# Editing a nanobody against an ester cyclase

Our target is an ester cyclase from Actinomycetes: MGDPGGPKHGIPAALEFYRQLCKDFRAEKEERTHTYYSEDAVTIENAMTGTVPNSFMGLPGNGRRISFRILHVFEFRDGRISRENVWLDGASIVAQLTAPAQAG

Our starting nanobody, numbered sequentially rather than by an antibody scheme, is: QVQLVESGGGLAKPGGSLRLSCVATGTFDAMILAGWYRQAPGKDRELVAEIITDTPPFYADSVKGRFTISRDDAKNAVYLQMSDLKSEDTAVYYCNILFQVRVGGRRRLRKYWGQGTRVTVSS

Structure prediction before any mutation:
């Protein structure tokens, strides 16, 4: 898992980020909330909802359901992705995973 | 300049299938992001499916497991295979593609829409 809530650089780091995300987070819903375009980049924001069966960002999940935003910035060269940066809303994730369990 | 032409719409019964095609013509370097949107009468246009170069496709929850988006870069085409159609799928379907083009010798991203193809699902 890459640095939580921080940008991820390069395509190999993005692949490792996705592999770890799929391991830690069991997605139930994914909504594409925003797509923005610039001269040579595409920015995509998704809203994710799902459960954390074991741990996420080093925090116990205990099957808790969380929602968070994930932002992807793709840069393109010659019709191919040349750089991908990924951010997730780490502060919101930490708040949800550390909240009192019976508050739900 | 780029032109998108959709085809494959029509009338289907519930549970049936249709395959939409979107073919791009004109001058461009690459298709970067391709998607299908739909607009039902009295509703806002909504994203149905989208595919970015080198990434897994995205689907709206309402069509997951029933629709499949694909692309063929050799034919400059984007497809939407629709299966297990429901009356709620009735809409005009629009192809939308973000292209990498050249403007004054520089690479730029430009977005184009097709004119739409009507899909009607009724018993």
């Amino acid at each position: 898992m890459g640095d939580p809530g921080g940008p991820k650089h390069g395509i190999p780091a993005a692949l490792e980020f996705y592999r770890q995300l799929c391991k830690d987070f069991r997605a139930e819903k994914e909504e594409r909330t925003h797509t923005y375009y610039s001269e040579d980049a595409v920015t995509i924001e998704n809203a994710m909802t799902g459960t954390v069966p074991n741990s996420f960002m080093g925090l116990p999940g205990n099957g808790r359901r969380i929602s968070f935003r994930i932002l992807h910035v793709f840069e393109f060269r010659d019709g191919r992705i040349s750089r991908e940066n990924v951010w997730l809303d780490g502060a919101s994730i930490v708040a949800q995973l550390t909240a009192p369990a019976q508050a739900g | 300049q780029v032109q998108l032409v959709e085809s494959g719409g029509g009338l289907a019964k519930p549970g049936g299938s249709l395959r939409l095609s979107c073919v791009a013509t004109g001058t461009f370097d690459a298709m970067i992001l391709a998607g299908w949107y739909r607009q039902a009468p009295g509703k806002d246009r909504e994203l149905v499916a989208e595919i970015i170069t080198d990434t897994p496709p995205f689907y709206a929850d309402s069509v997951k497991g029933r629709f499949t988006i694909s692309r063929d870069d050799a034919k400059n085409a984007v497809y939407l295979q629709m299966s297990d159609l429901k009356s709620e799928d009735t809409a005009v379907y629009y192809c939308n593609i973000l292209f990498q083009v050249r403007v004054g010798g520089r690479r730029r991203l430009r977005k184009y829409w097709g004119q739409g193809t009507r899909v009607t699902v009724s018993s």

Every structure and every shift in binding here is a computed prediction, unconfirmed by measurement.

## L98S and L109R

We begin in CDR3 with L98S and L109R, and the predicted interface is far worse than that of the starting design. Originally, binder L98 rests against target Y37, while binder L109 lies along target E39, D40 and A41 and shares a backbone hydrogen bond with E39. The new design cannot be reliably placed, so we can only suspect that it misses those hydrophobic side chains. The start remains our working design.

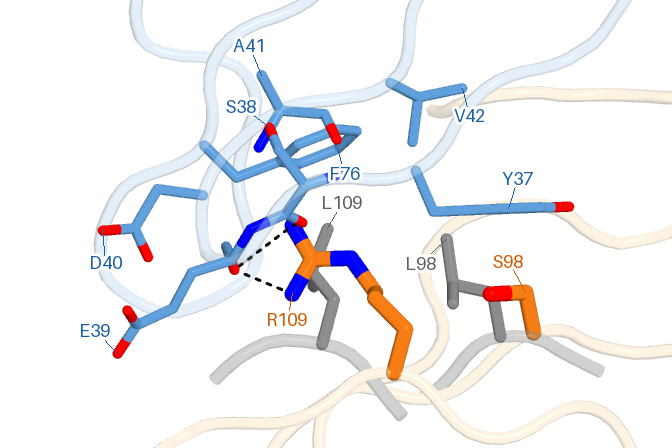
L98S and L109R near target Y37, E39 and F76, with old side chains gray, new ones orange and target residues blue. These views use one predicted model apiece and draw its polar contacts as dashes; the description keeps to bonds found in a majority of the models.

## T55D and L109V

With T55D and L109V, the modelled interaction is badly undermined. Binder T55, in CDR2, normally touches target F74. A negative charge may sit poorly beside that ring, and valine may be too short at binder position 109, but we have no dependable structure to check. We keep neither edit.

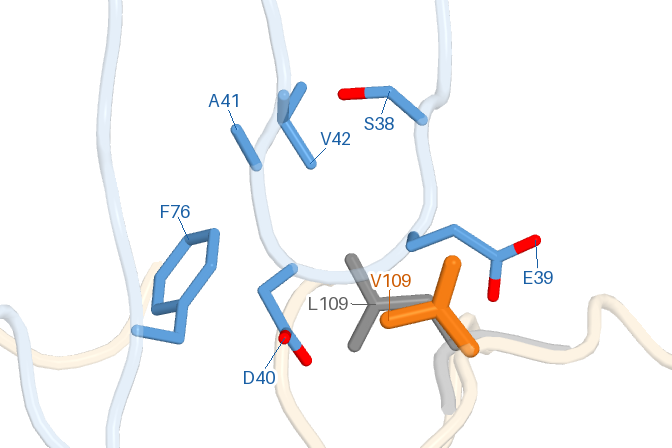
L109V beside target E39, D40, A41 and F76.

## L98I

L98I makes predicted binding stronger. Isoleucine meets target Y37 just as leucine does, and elsewhere binder E50 gains a hydrogen bond to target T35. Perhaps moving the side chain's branch adjusts the fit while preserving a hydrophobic partner for the ring. This becomes the working design.

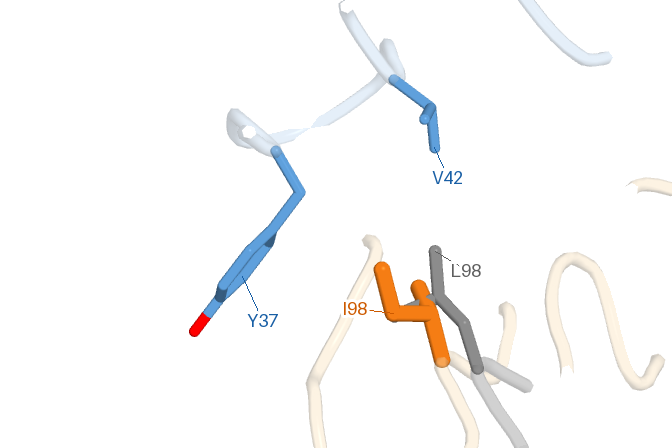
L98I beside target Y37 and V42.

## D54Y

D54Y, in CDR2, seems to hurt predicted binding a great deal. The aspartate forms a salt bridge with target R80 and a hydrogen bond to the backbone of target I81. Tyrosine gives up both and leans on target I11 and I81 as the binder shifts. New contacts appear, including with target Y18, but apparently cannot replace the polar ones. We keep D54.

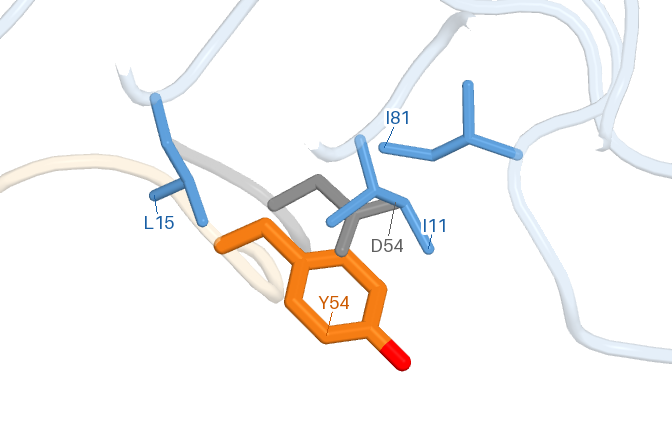
D54Y near target I11, L15 and I81, with the old binder laid onto the new pose.

## L33G

Basically, L33G pushes expected binding downward. This CDR1 leucine only grazes target T35 and V42, and glycine makes no lasting contact. But notice that binder I52 also loses target I44 and F74, which suggests that the leucine helps support CDR2. Leucine stays.

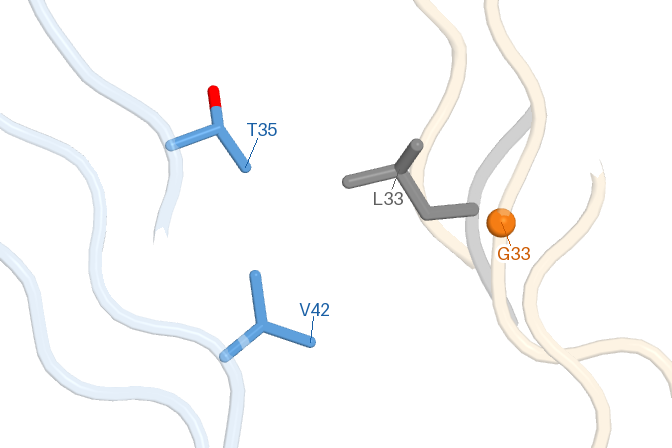
L33G near target T35 and V42.

## L33Y and D54Y

With L33Y and D54Y together, the computed interface is far worse than that of the working design. No trustworthy arrangement of the complex emerges. Removing the aspartate that pairs with target R80 is already costly alone, so we cannot judge the tyrosine at binder position 33. We drop both.

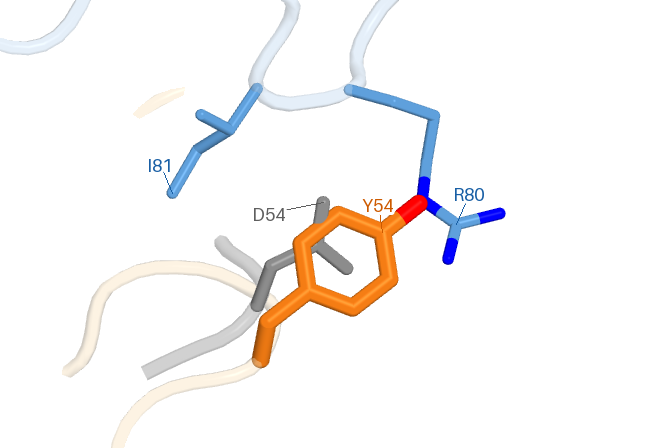
D54Y near target R80 and I81, with the variant laid onto the earlier design's pose.

## L33V and R107T

After L33V and R107T, the predicted interaction is essentially undisturbed. Binder V33 settles against target V42, and binder E50 adds packing with target T35. In CDR3, binder position 107 loses its salt bridge to target D78, and the threonine merely brushes target E39. Gain and loss may cancel, or both may be small. The working design stays as it is.

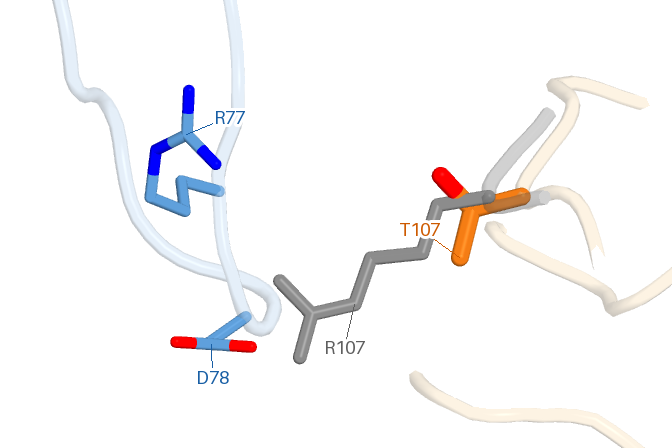
R107T near target R77 and D78.

## D54E and T55R

D54E and T55R make modelled binding stronger. Glutamate preserves the salt bridge to target R80 and the hydrogen bond to the backbone of target I81. Arginine keeps threonine's contact with target F74, reaches I81 and adds a salt bridge to target E84. Nearby, binder T53 gains packing on target F76 and a hydrogen bond to the backbone of G79, though binder I52 loses target I44. The extra charge pair is an attractive explanation, but the edits arrive together, and we carry both forward.

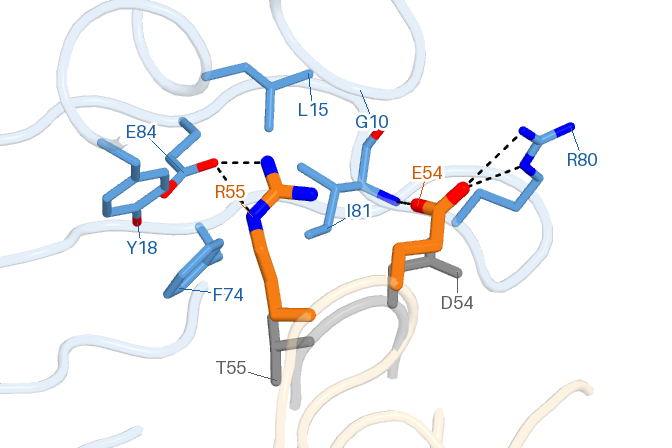
D54E and T55R among target F74, R80, I81 and E84.

## A30S and L109R

A30S with L109R seems to hurt expected binding severely. In CDR1, serine skims target G79 much as alanine does. Arginine reaches target Y37 and S38 but leaves A41, and although it still bonds to the backbone of target E39, the backbone-to-backbone pairing is gone. Binder Q100 also loses its hydrogen bond to target G79. CDR3 may be seated less well, and we discard the pair.

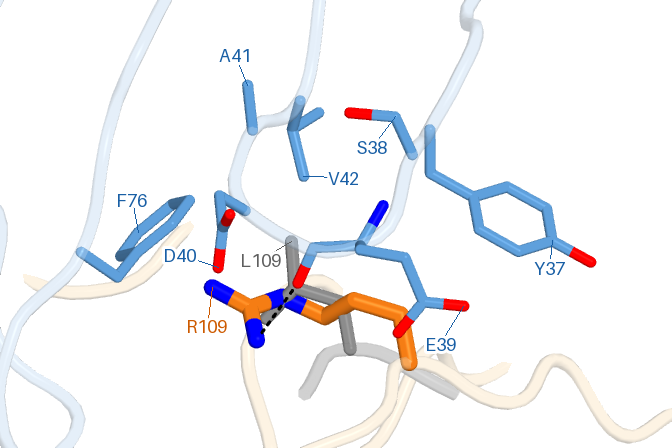
L109R beside target residues Y37 through V42 and F76.

## I98L and L109G

I98L and L109G push predicted binding sharply downward. Binder position 98 still touches target Y37, but glycine loses the backbone pairing and has no side chain to cover target A41 and F76. Binder E50, Q100 and R110 lose their polar links to target T35, G79 and E39, respectively. A looser CDR3 is a plausible cause, though we are also undoing a favorable edit. We keep I98 and L109.

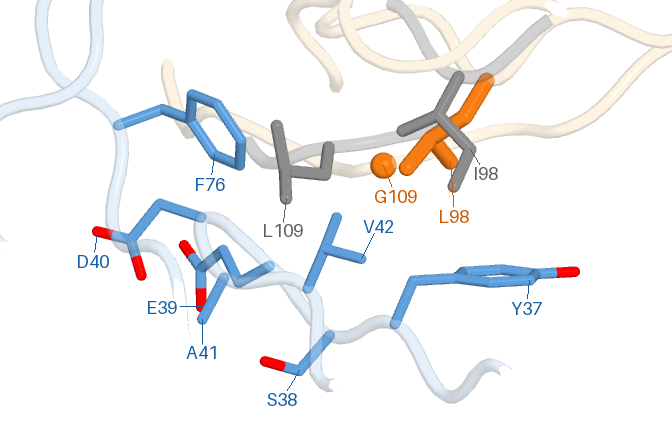
I98L and L109G near target Y37, E39, A41 and F76.

## V101I

With V101I, the modelled interface is about equal to that of the working design. Neither side chain at this CDR3 position holds a contact with the target, so the extra carbon presumably has little to do. We stay with valine.

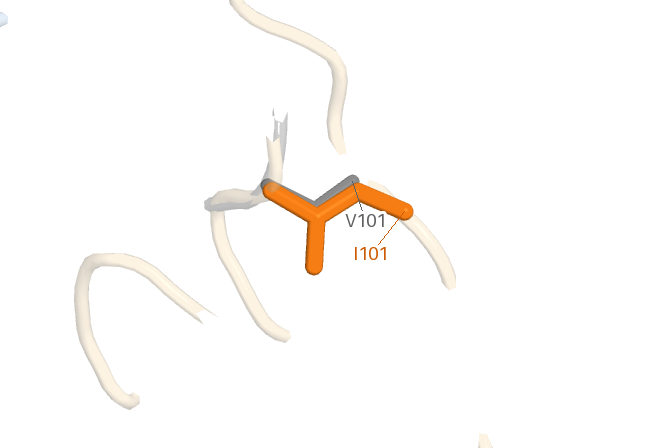
V101I, with no target residue close enough to be drawn.

## L109W and K111Y

Due to L109W and K111Y, the computed interaction is severely undermined. In the working design, binder L109 fits against target A41 and F76, and binder K111 lies on target Y37. Two aromatic rings may crowd this area, but the new design's placement is too uncertain to tell. Neither is kept.

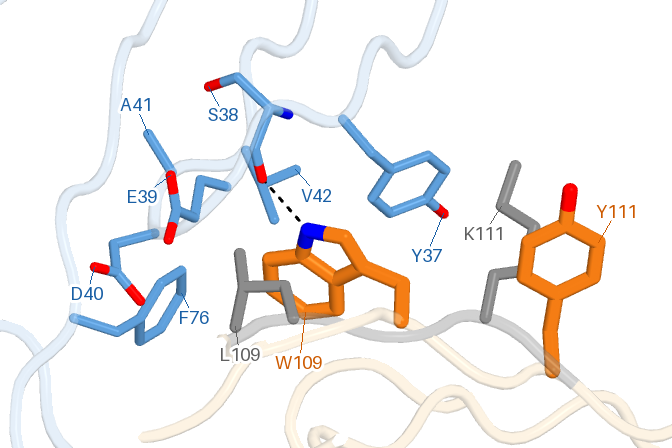
L109W and K111Y near target Y37, E39, A41 and F76.

## E50D and R107Q

E50D and R107Q make expected binding stronger. In CDR2, the shorter acid retains the salt bridge to target R32 while giving up the hydrogen bond to target T35. Glutamine trades the salt bridge with target D78 for hydrogen bonds to both its side chain and its backbone. A neutral amide may suit that loop well, although we cannot separate the two edits. Both enter the working design.

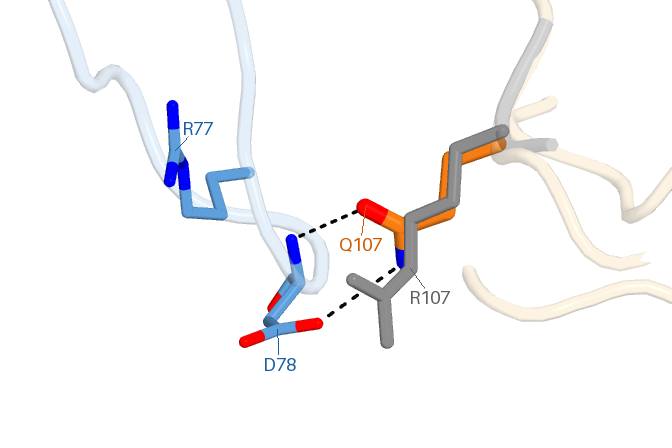
R107Q near target R77 and D78.

## D29I

D29I, in CDR1, seems not to matter for predicted binding. Aspartate has no regular partner on the target, whereas isoleucine touches target D78. Binder A30 and Q100 gain packing too, but binder T53 loses its hydrogen bond to target G79. These changes may balance out, and we keep D29.

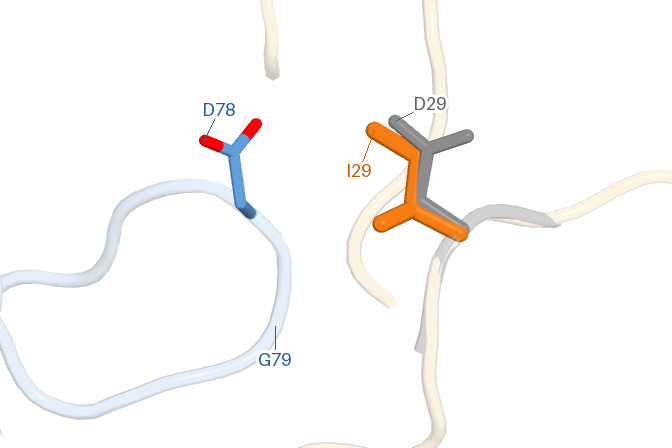
D29I near target D78 and G79.

## L109M and R110K

Basically, L109M and R110K move modelled binding neither up nor down. Methionine preserves the backbone pairing with target E39 and the contact with F76, trading target A41 for Y37 and S38. Lysine loses arginine's salt bridge to target E39. A flexible hydrophobic chain thus appears acceptable at binder position 109, but we adopt neither edit.

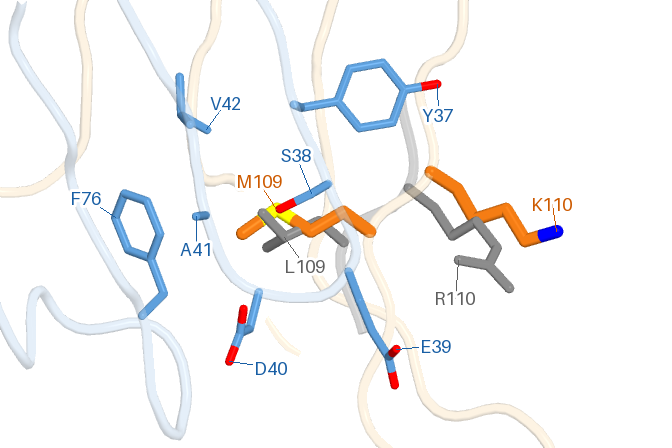
L109M and R110K near target Y37, E39, D40 and F76.

## A30S and I52V

With A30S and I52V, the predicted interface roughly matches that of the working design. Serine stays at the fringe, near target D78 and G79. Valine keeps target F76 but loses F74, and binder T53 loses its hydrogen bond to target G79. Binder R55 picks up contact with target F74, perhaps compensating. We leave both edits behind.

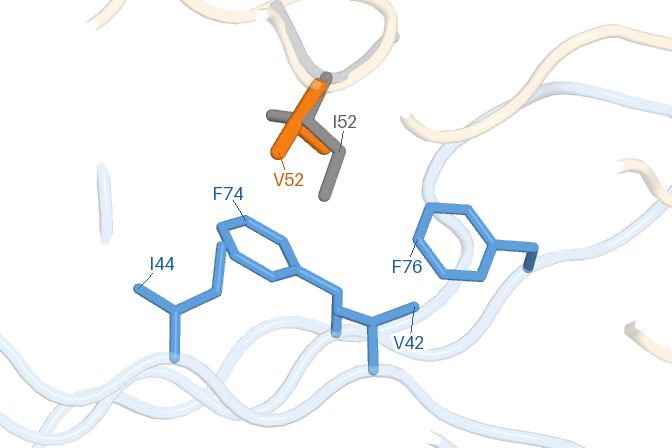
I52V near target V42, I44, F74 and F76.

## E50D, D54E, T55R, L98I and R107Q together

Our best design carries these five edits. It has a confidently modelled interface and is predicted to bind far better than the start.

Its sequence is: QVQLVESGGGLAKPGGSLRLSCVATGTFDAMILAGWYRQAPGKDRELVADIITERPPFYADSVKGRFTISRDDAKNAVYLQMSDLKSEDTAVYYCNIIFQVRVGGRQRLRKYWGQGTRVTVSS

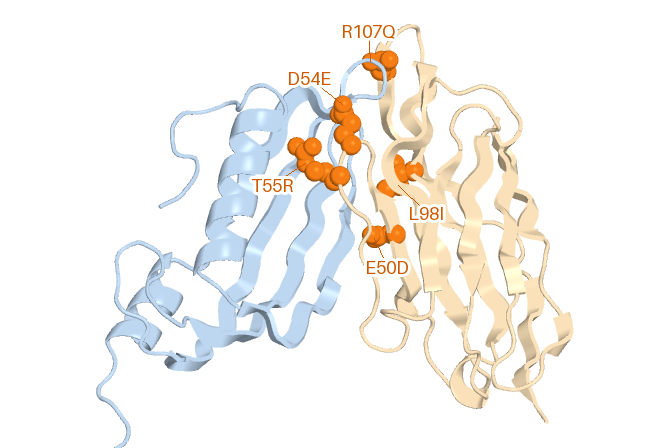
The whole final complex, with the target pale blue, the binder pale orange and the side chains that differ from the start as orange spheres.

So what does this target want? The predictions favor hydrophobic contact with its aromatic residues: binder I32 and I52 on target F76, I52 also on target F74, and isoleucine rather than leucine at binder position 98, joining binder K111 on target Y37. At binder position 109, they favor leucine, or possibly methionine, with its backbone paired to target E39.

Around that packing, they favor matched polar partners. Acids at binder positions 50 and 54 meet target R32 and R80, binder R55 meets target E84, and binder R108 and R110 meet target E39. Binder T53, Q100 and Q107 supply hydrogen bonds along target residues F76 to G79.

They argue against tyrosine in place of the acid at binder position 54, and against glycine at 33. Designs with arginine, valine, glycine or tryptophan at binder position 109 are also predicted to bind far worse, though each carries a second edit that may share the blame.